The binder covers a largely nonpolar patch of strands and adjoining loops on the UPF0212 protein Mbur_0968 from Methanococcoides burtonii. It is a 64-residue minibinder that meets this surface with two helices. All structures and binding effects described here are inferred by computation, not observed in experiments.

Target sequence: MTNYHVTLEAAWLVRDVETADDAIGVAISEAGKRLNPKKLDFVEVDVGTTYCPACSEPFGSVFIAANTALVGLVLEMKVFDAESDEHASRIAKSVIGKALTDVPLNVVDVEEFD

Starting binder sequence: QSFLKRLFGKYAPEFLEKIDRVDKEYEKRYKKSGKPFSINLVEKDKERWEELQVYRKFFEALLQ

The predicted pose of the binder on its target:
Amino acid sequence: MTNYHVTLEAAWLVRDVETADDAIGVAISEAGKRLNPKKLDFVEVDVGTTYCPACSEPFGSVFIAANTALVGLVLEMKVFDAESDEHASRIAKSVIGKALTDVPLNVVDVEEFD
Amino acid sequence: QSFLKRLFGKYAPEFLEKIDRVDKEYEKRYKKSGKPFSINLVEKDKERWEELQVYRKFFEALLQ
Repeated sequence: MTNYHVTLEAAWLVRDVETADDAIGVAISEAGKRLNPKKLDFVEVDVGTTYCPACSEPFGSVFIAANTALVGLVLEMKVFDAESDEHASRIAKSVIGKALTDVPLNVVDVEEFD
Repeated sequence: QSFLKRLFGKYAPEFLEKIDRVDKEYEKRYKKSGKPFSINLVEKDKERWEELQVYRKFFEALLQ
């Protein structure tokens, strides 16, 4: 059994915001509020980075139009005593997915740690 | 590629509709007979409109 650091991405829709900075703040705050009551305050949440598929330049994972924003969040958690990286991935996705119902969620990285 | 489709694809139709709404607002404000409105945009609105076209391309690709 091994410990794993799991990184996930989530897509967060924020309504009634006028700026990208406000949308980021709202998204992080709302995600934290859903995670906290589930004893998931150890899950780290930050805004992600997306790459342009045509030019491969990085840009922030925030899209805003008509007072609605779509924010890509990065979530990180540790999974202890898992049987494999696949097992750790399933645990993390299940735990976070229960807190973030109806939120698109994908595991993007799994690394062992001691 | 495919994880981007799963992550943002759920919201792509809604976001494309919002981009279209902004596009129509610019058209209403800046249209002139016989010419595309995009050539009449003031500099700040032109920069924003161009940014939205990049977003449109991104979200349209997700719906393929």

Each design is made from, and compared with, the parent sequence, meaning the best binder up to that point. Replacements always refer to the binder.

## Design 1: Positions 3, 5 and 55

Phe3Ser and Lys5Asn in the first helix accompany Tyr55Phe in the second. Initially, the backbone of Phe3 hydrogen-bonds to target Asn106, Lys5 has no stable partner, and Tyr55 rests on target Phe63. The design ranks higher and becomes the parent sequence.

Ser3 hydrogen-bonds to target Asn106 and touches Val108, Asn5 bonds to the backbone of target Tyr51, and Phe55 stays on Phe63. Binder Leu4 gains a backbone hydrogen bond to target Glu9, although two hydrogen bonds elsewhere disappear. Better seating of the helix's first turn may explain the gain, but no single replacement can be credited.

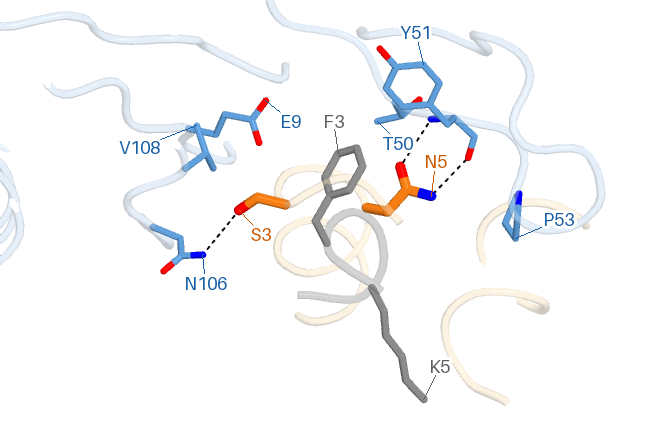
Phe3Ser and Lys5Asn, with the old binder overlaid on the new pose, old side chains gray, new ones orange, and target residues including Glu9, Tyr51 and Asn106 blue. In every panel, a dashed line is a polar contact in that particular model; the text follows the consensus of the predictions, so the two can differ.

## Design 2: Position 2

Ser2Tyr alters a residue in the N-terminal loop that lies against target Tyr51. Predicted binding is slightly improved, and the replacement is kept. Tyr2 retains that contact and also reaches target Ser56, forming a hydrogen bond. The longer side chain probably helps by spanning more of this target loop.

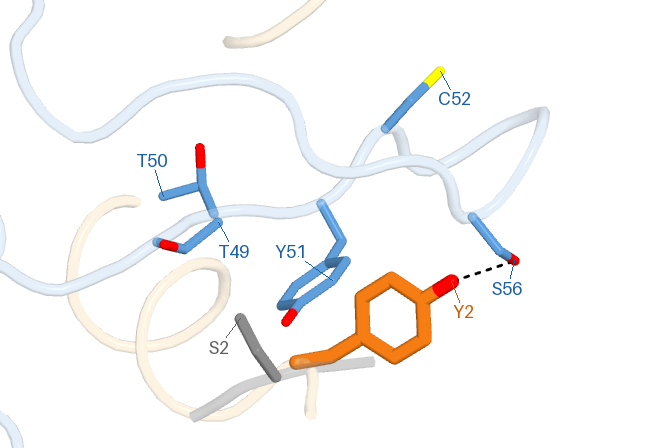
Ser2Tyr beside target Tyr51, Cys52 and Ser56.

## Design 3: Positions 13 and 18

Pro13Asp and Lys18Leu both fall in the first helix. Pro13 has no lasting target contact, while Lys18 touches target Ala66 and Thr68 and sits near the positive charge of Arg15. This pair ranks better, and both replacements carry forward.

Leu18 covers target Ala65, Ala66 and Thr68 without the charge repulsion, and Asp13 remains off the interface. Removing a proline may also steady the helix, so either replacement could contribute.

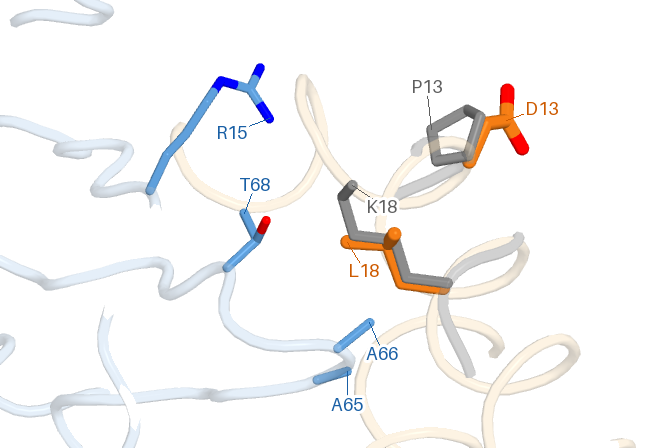
Lys18Leu and Pro13Asp, shown with target Arg15, Ala65, Ala66 and Thr68.

## Design 4: Positions 10 and 41

Lys10Leu changes a first-helix residue touching target Pro104, and Leu41Pro changes a loop residue with no consistent target contact. The result ranks lower and is set aside. Leu10 still meets Pro104 and Pro41 gains no partner, but binder Phe15 loses target Phe63 and Ile64. This design alone cannot separate the effects of the two replacements.

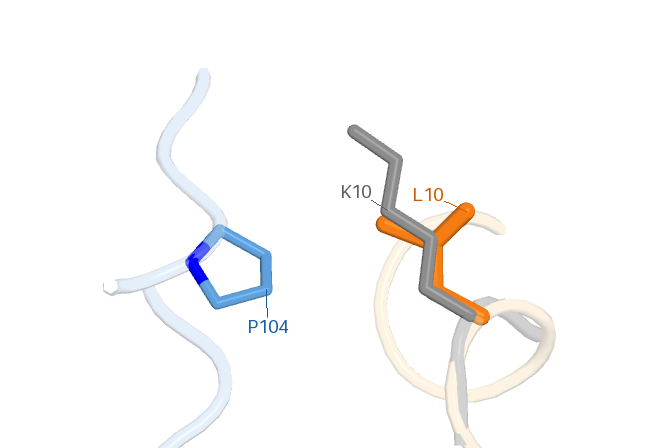
Lys10Leu next to target Pro104.

## Design 5: Position 8

Phe8Tyr adds a hydroxyl to a first-helix ring nestled among target Ala11, Thr50, Phe63, Leu70, Val71 and Gly72. Predicted binding is essentially unchanged, so the parent sequence stands. Tyr8 hydrogen-bonds to Thr50 but no longer touches Ala11 or Val71, suggesting that the polar gain roughly offsets the lost packing.

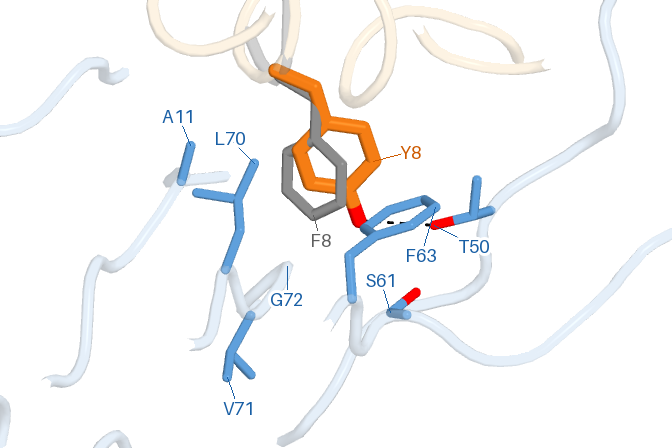
Phe8Tyr among target Ala11, Thr50, Phe63 and Leu70.

## Design 6: Position 10

Lys10Leu is now made alone, at the residue lying on target Pro104. It ranks worse and is not retained. Leucine keeps the Pro104 contact, while binder Leu4, Leu7 and Tyr11 each lose some packing. The local contacts offer no clear cause, though lysine's charge may suit this region near target Asp102.

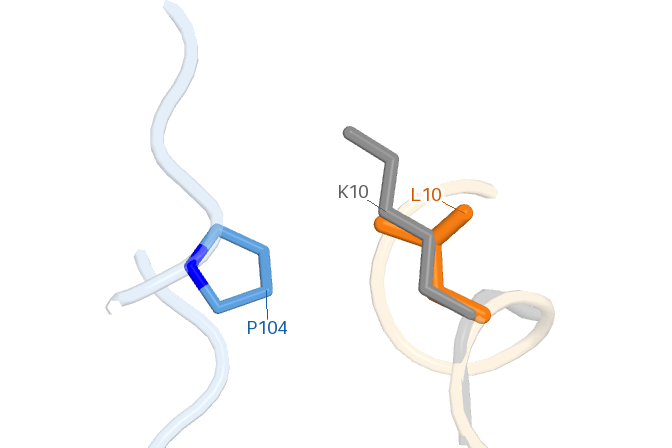
Lys10Leu with target Pro104.

## Design 7: Positions 3 and 15

Ser3Arg is paired with Phe15Met in the first helix. In the parent sequence, Ser3 now hydrogen-bonds to target Glu9, and Phe15 spreads over target Leu13, Phe63 to Ala65, and Thr68 to Leu70. The design ranks about level, and neither replacement is adopted.

Arg3 bonds to the backbone of target Val107 and touches Val108, whereas Met15 reaches only Phe63 and Leu70. Gains near the binder's N-terminus might balance methionine's smaller footprint, or both replacements might be mild.

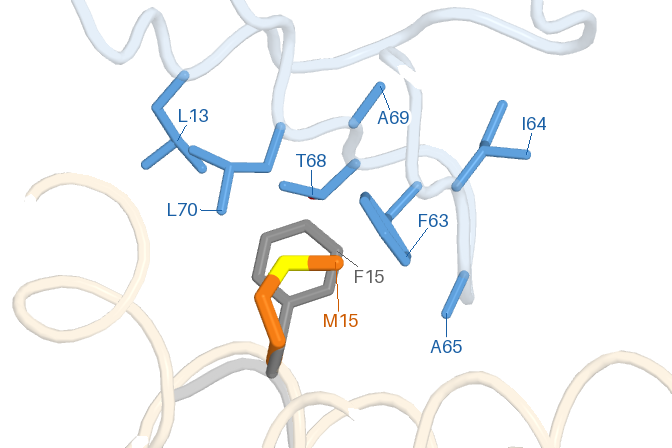
Phe15Met against target Leu13, Phe63, Thr68 and Leu70.

## Design 8: Position 8

Phe8His puts a smaller, polar ring into the site lined by target Ala11, Thr50, Phe63 and Leu70 to Gly72. The ranking hardly moves, and Phe8 stays. His8 holds on to Ala11, Phe63 and Leu70 and adds a hydrogen bond to the backbone of target Ser61. As with tyrosine, a polar bond appears to compensate for reduced packing.

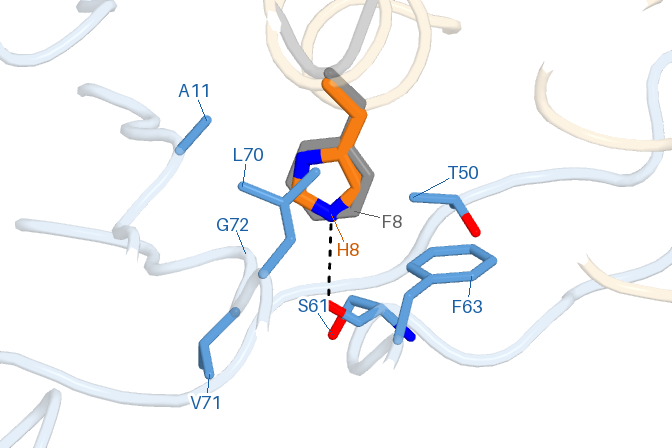
Phe8His with target Ala11, Ser61, Phe63 and Leu70.

## Design 9: Position 11

Tyr11Ala removes a first-helix ring that covers target Ala11, Leu13, Leu70 and Pro104. Predicted binding is reduced, and the tyrosine is retained. The binder's new alanine reaches only Leu70, and the salt bridge from binder Glu14 to target Arg15 is lost. A methyl group is probably too small to cover this nonpolar patch.

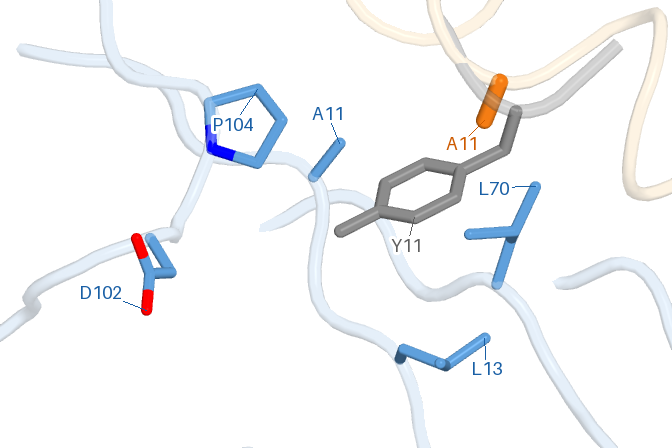
Tyr11Ala facing target Ala11, Leu13, Leu70 and Pro104.

## Design 10: Position 18

Leu18Glu introduces a negative charge where leucine touches target Ala65, Ala66 and Thr68. The design ranks lower and is dropped. Glu18 contacts only Thr68 and forms no salt bridge with target Arg15. Together with the earlier lysine, this suggests that the two alanines favor a nonpolar neighbor over either charge.

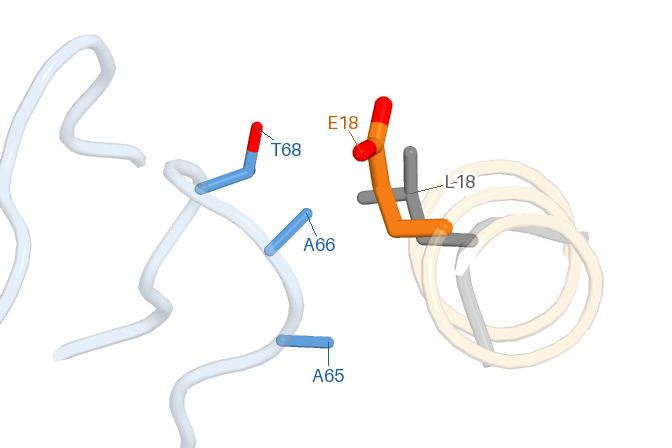
Leu18Glu beside target Ala65, Ala66 and Thr68.

## Design 11: Positions 9, 10 and 43

Gly9Lys and Lys10Leu in the first helix are combined with Glu43Val in the second. Of the old residues, only Lys10 steadily touches the target, at Pro104. Predicted binding is about the same, leaving the parent sequence in place.

Leu10 stays on Pro104, and neither Lys9 nor Val43 engages the target. Because Lys10Leu alone ranks worse, one or both companions seem to compensate. Lys9 could restore nearby positive charge or stabilize the helix, but the contacts do not settle this.

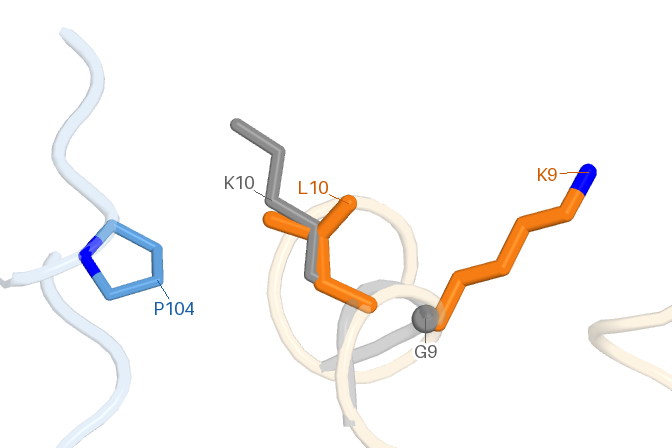
Lys10Leu and Gly9Lys, shown with target Pro104.

## Design 12: Position 4

Leu4Tyr enlarges a first-helix residue that fits against target Glu9, Gly48, Thr49, Thr50 and Gly72 and bonds through its backbone to Glu9. This design ranks worse, so Leu4 remains.

Tyr4 keeps those packing partners and hydrogen-bonds to the backbone of target Leu73. However, the bond to Glu9 disappears, and binder Tyr2 and Asn5 both lose their interactions with target Tyr51. The larger ring likely displaces the binder's N-terminal segment, at a cost the new contacts do not repay.

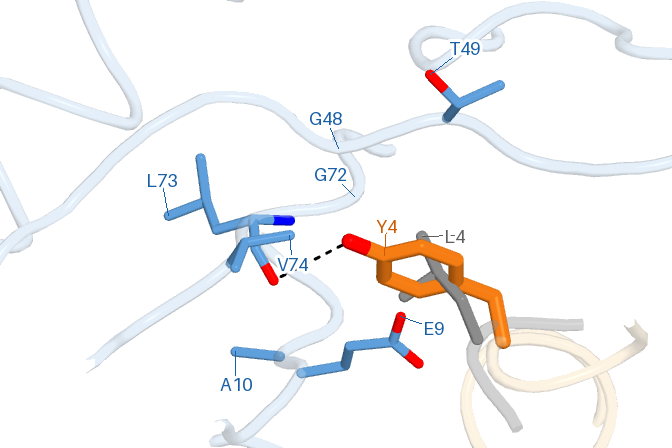
Leu4Tyr among target Glu9, Gly48, Thr49, Gly72 and Leu73.

## Design 13: Position 11

Tyr11Phe takes the hydroxyl off the ring lying over target Ala11, Leu13, Leu70 and Pro104. With predicted binding effectively unchanged, the replacement is not carried forward. Phe11 preserves all these contacts. Set beside the alanine result, this implies that the ring matters and the hydroxyl adds little.

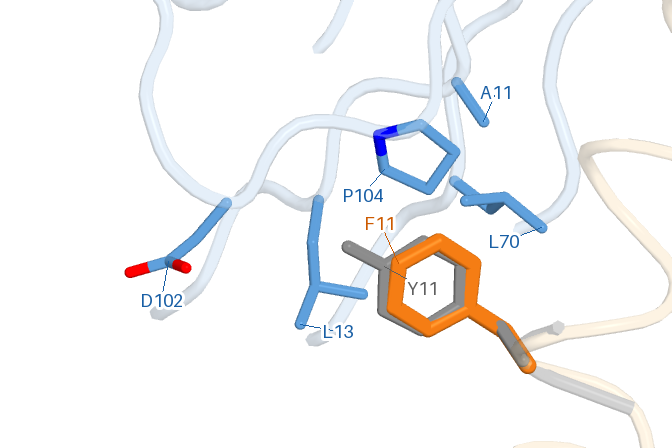
Tyr11Phe over target Ala11, Leu13, Leu70 and Pro104.

## Design 14: Positions 8 and 11

Phe8Ile and Tyr11Trp change two rings that share target Ala11 and Leu70, with Phe8 also reaching Phe63 and Tyr11 reaching Leu13 and Pro104. The pair ranks alongside the parent sequence, which is kept.

Ile8 touches target Ala11, Phe63 and Leu70, and Trp11 touches only Leu13 and Leu70. The salt bridge to target Arg15 is lost, while binder Leu52 and Phe55 gain packing. Both positions seem to tolerate other bulky hydrophobic residues, perhaps helped by the second helix.

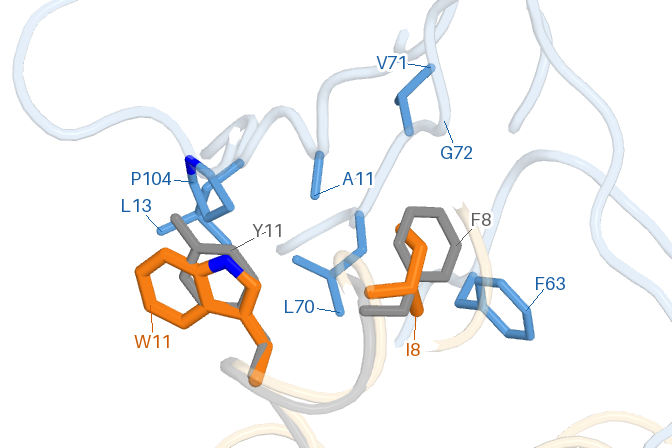
Phe8Ile and Tyr11Trp with target Ala11, Leu13, Phe63 and Leu70.

## Design 15: Positions 4 and 11

Leu4Arg is made together with Tyr11Phe. Leu4 sits against target Glu9, Gly48 to Thr50, and Gly72, while Tyr11 covers target Ala11, Leu13, Leu70 and Pro104. The design ranks far lower and is discarded.

Phe11 keeps the tyrosine's contacts. Arg4 forms a salt bridge with Glu9 but loses the backbone hydrogen bond and leucine's other partners, and binder Tyr2 and Ser3 lose their hydrogen bonds too. Since Tyr11Phe alone is neutral, arginine is the likely cause, its long, charged side chain fitting poorly into this compact site.

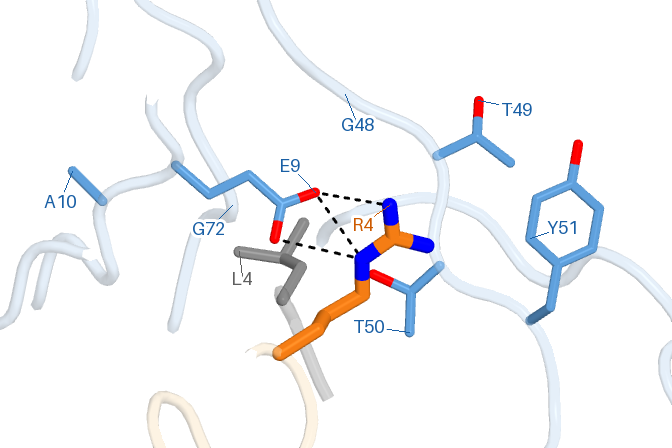
Leu4Arg near target Glu9, Gly48, Thr49, Thr50 and Gly72.

## The resulting binder

Design 3 is the best overall, carrying Ser2Tyr, Phe3Ser, Lys5Asn, Pro13Asp, Lys18Leu and Tyr55Phe. It ranks far higher than the starting binder, and its interface is predicted with moderate confidence.

Final binder sequence: QYSLNRLFGKYADEFLELIDRVDKEYEKRYKKSGKPFSINLVEKDKERWEELQVFRKFFEALLQ

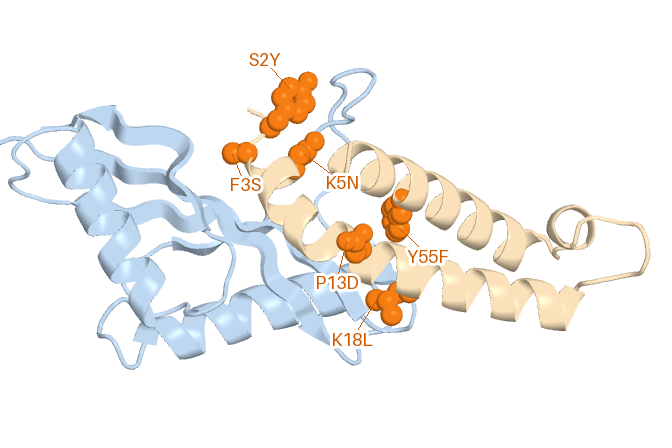
The whole final complex, with the target pale blue, the binder pale orange, and side chains that differ from the start as orange spheres.

The predictions favor a continuous hydrophobic face on the binder's first helix, formed by Leu4, Leu7, Phe8, Tyr11, Phe15 and Leu18. Binder Phe55, Phe58 and Phe59 support it from the second helix by gathering around target Phe63. Leucine is the best of the residues tried at positions 4 and 18. Position 11 favors an aromatic ring, position 8 accepts several sizable side chains, and methionine is tolerated at position 15, at least alongside Ser3Arg. At the N-terminal edge, the preferred arrangement has binder Tyr2, Ser3 and Asn5 hydrogen-bonding to target Ser56, Glu9 and Tyr51, respectively.

The predictions argue against tyrosine or arginine at binder position 4, alanine at 11, a charge at 18, and an uncompensated exchange of Lys10 for leucine. Across these designs, a new hydrogen bond or salt bridge brings no predicted benefit when it comes at the expense of existing packing.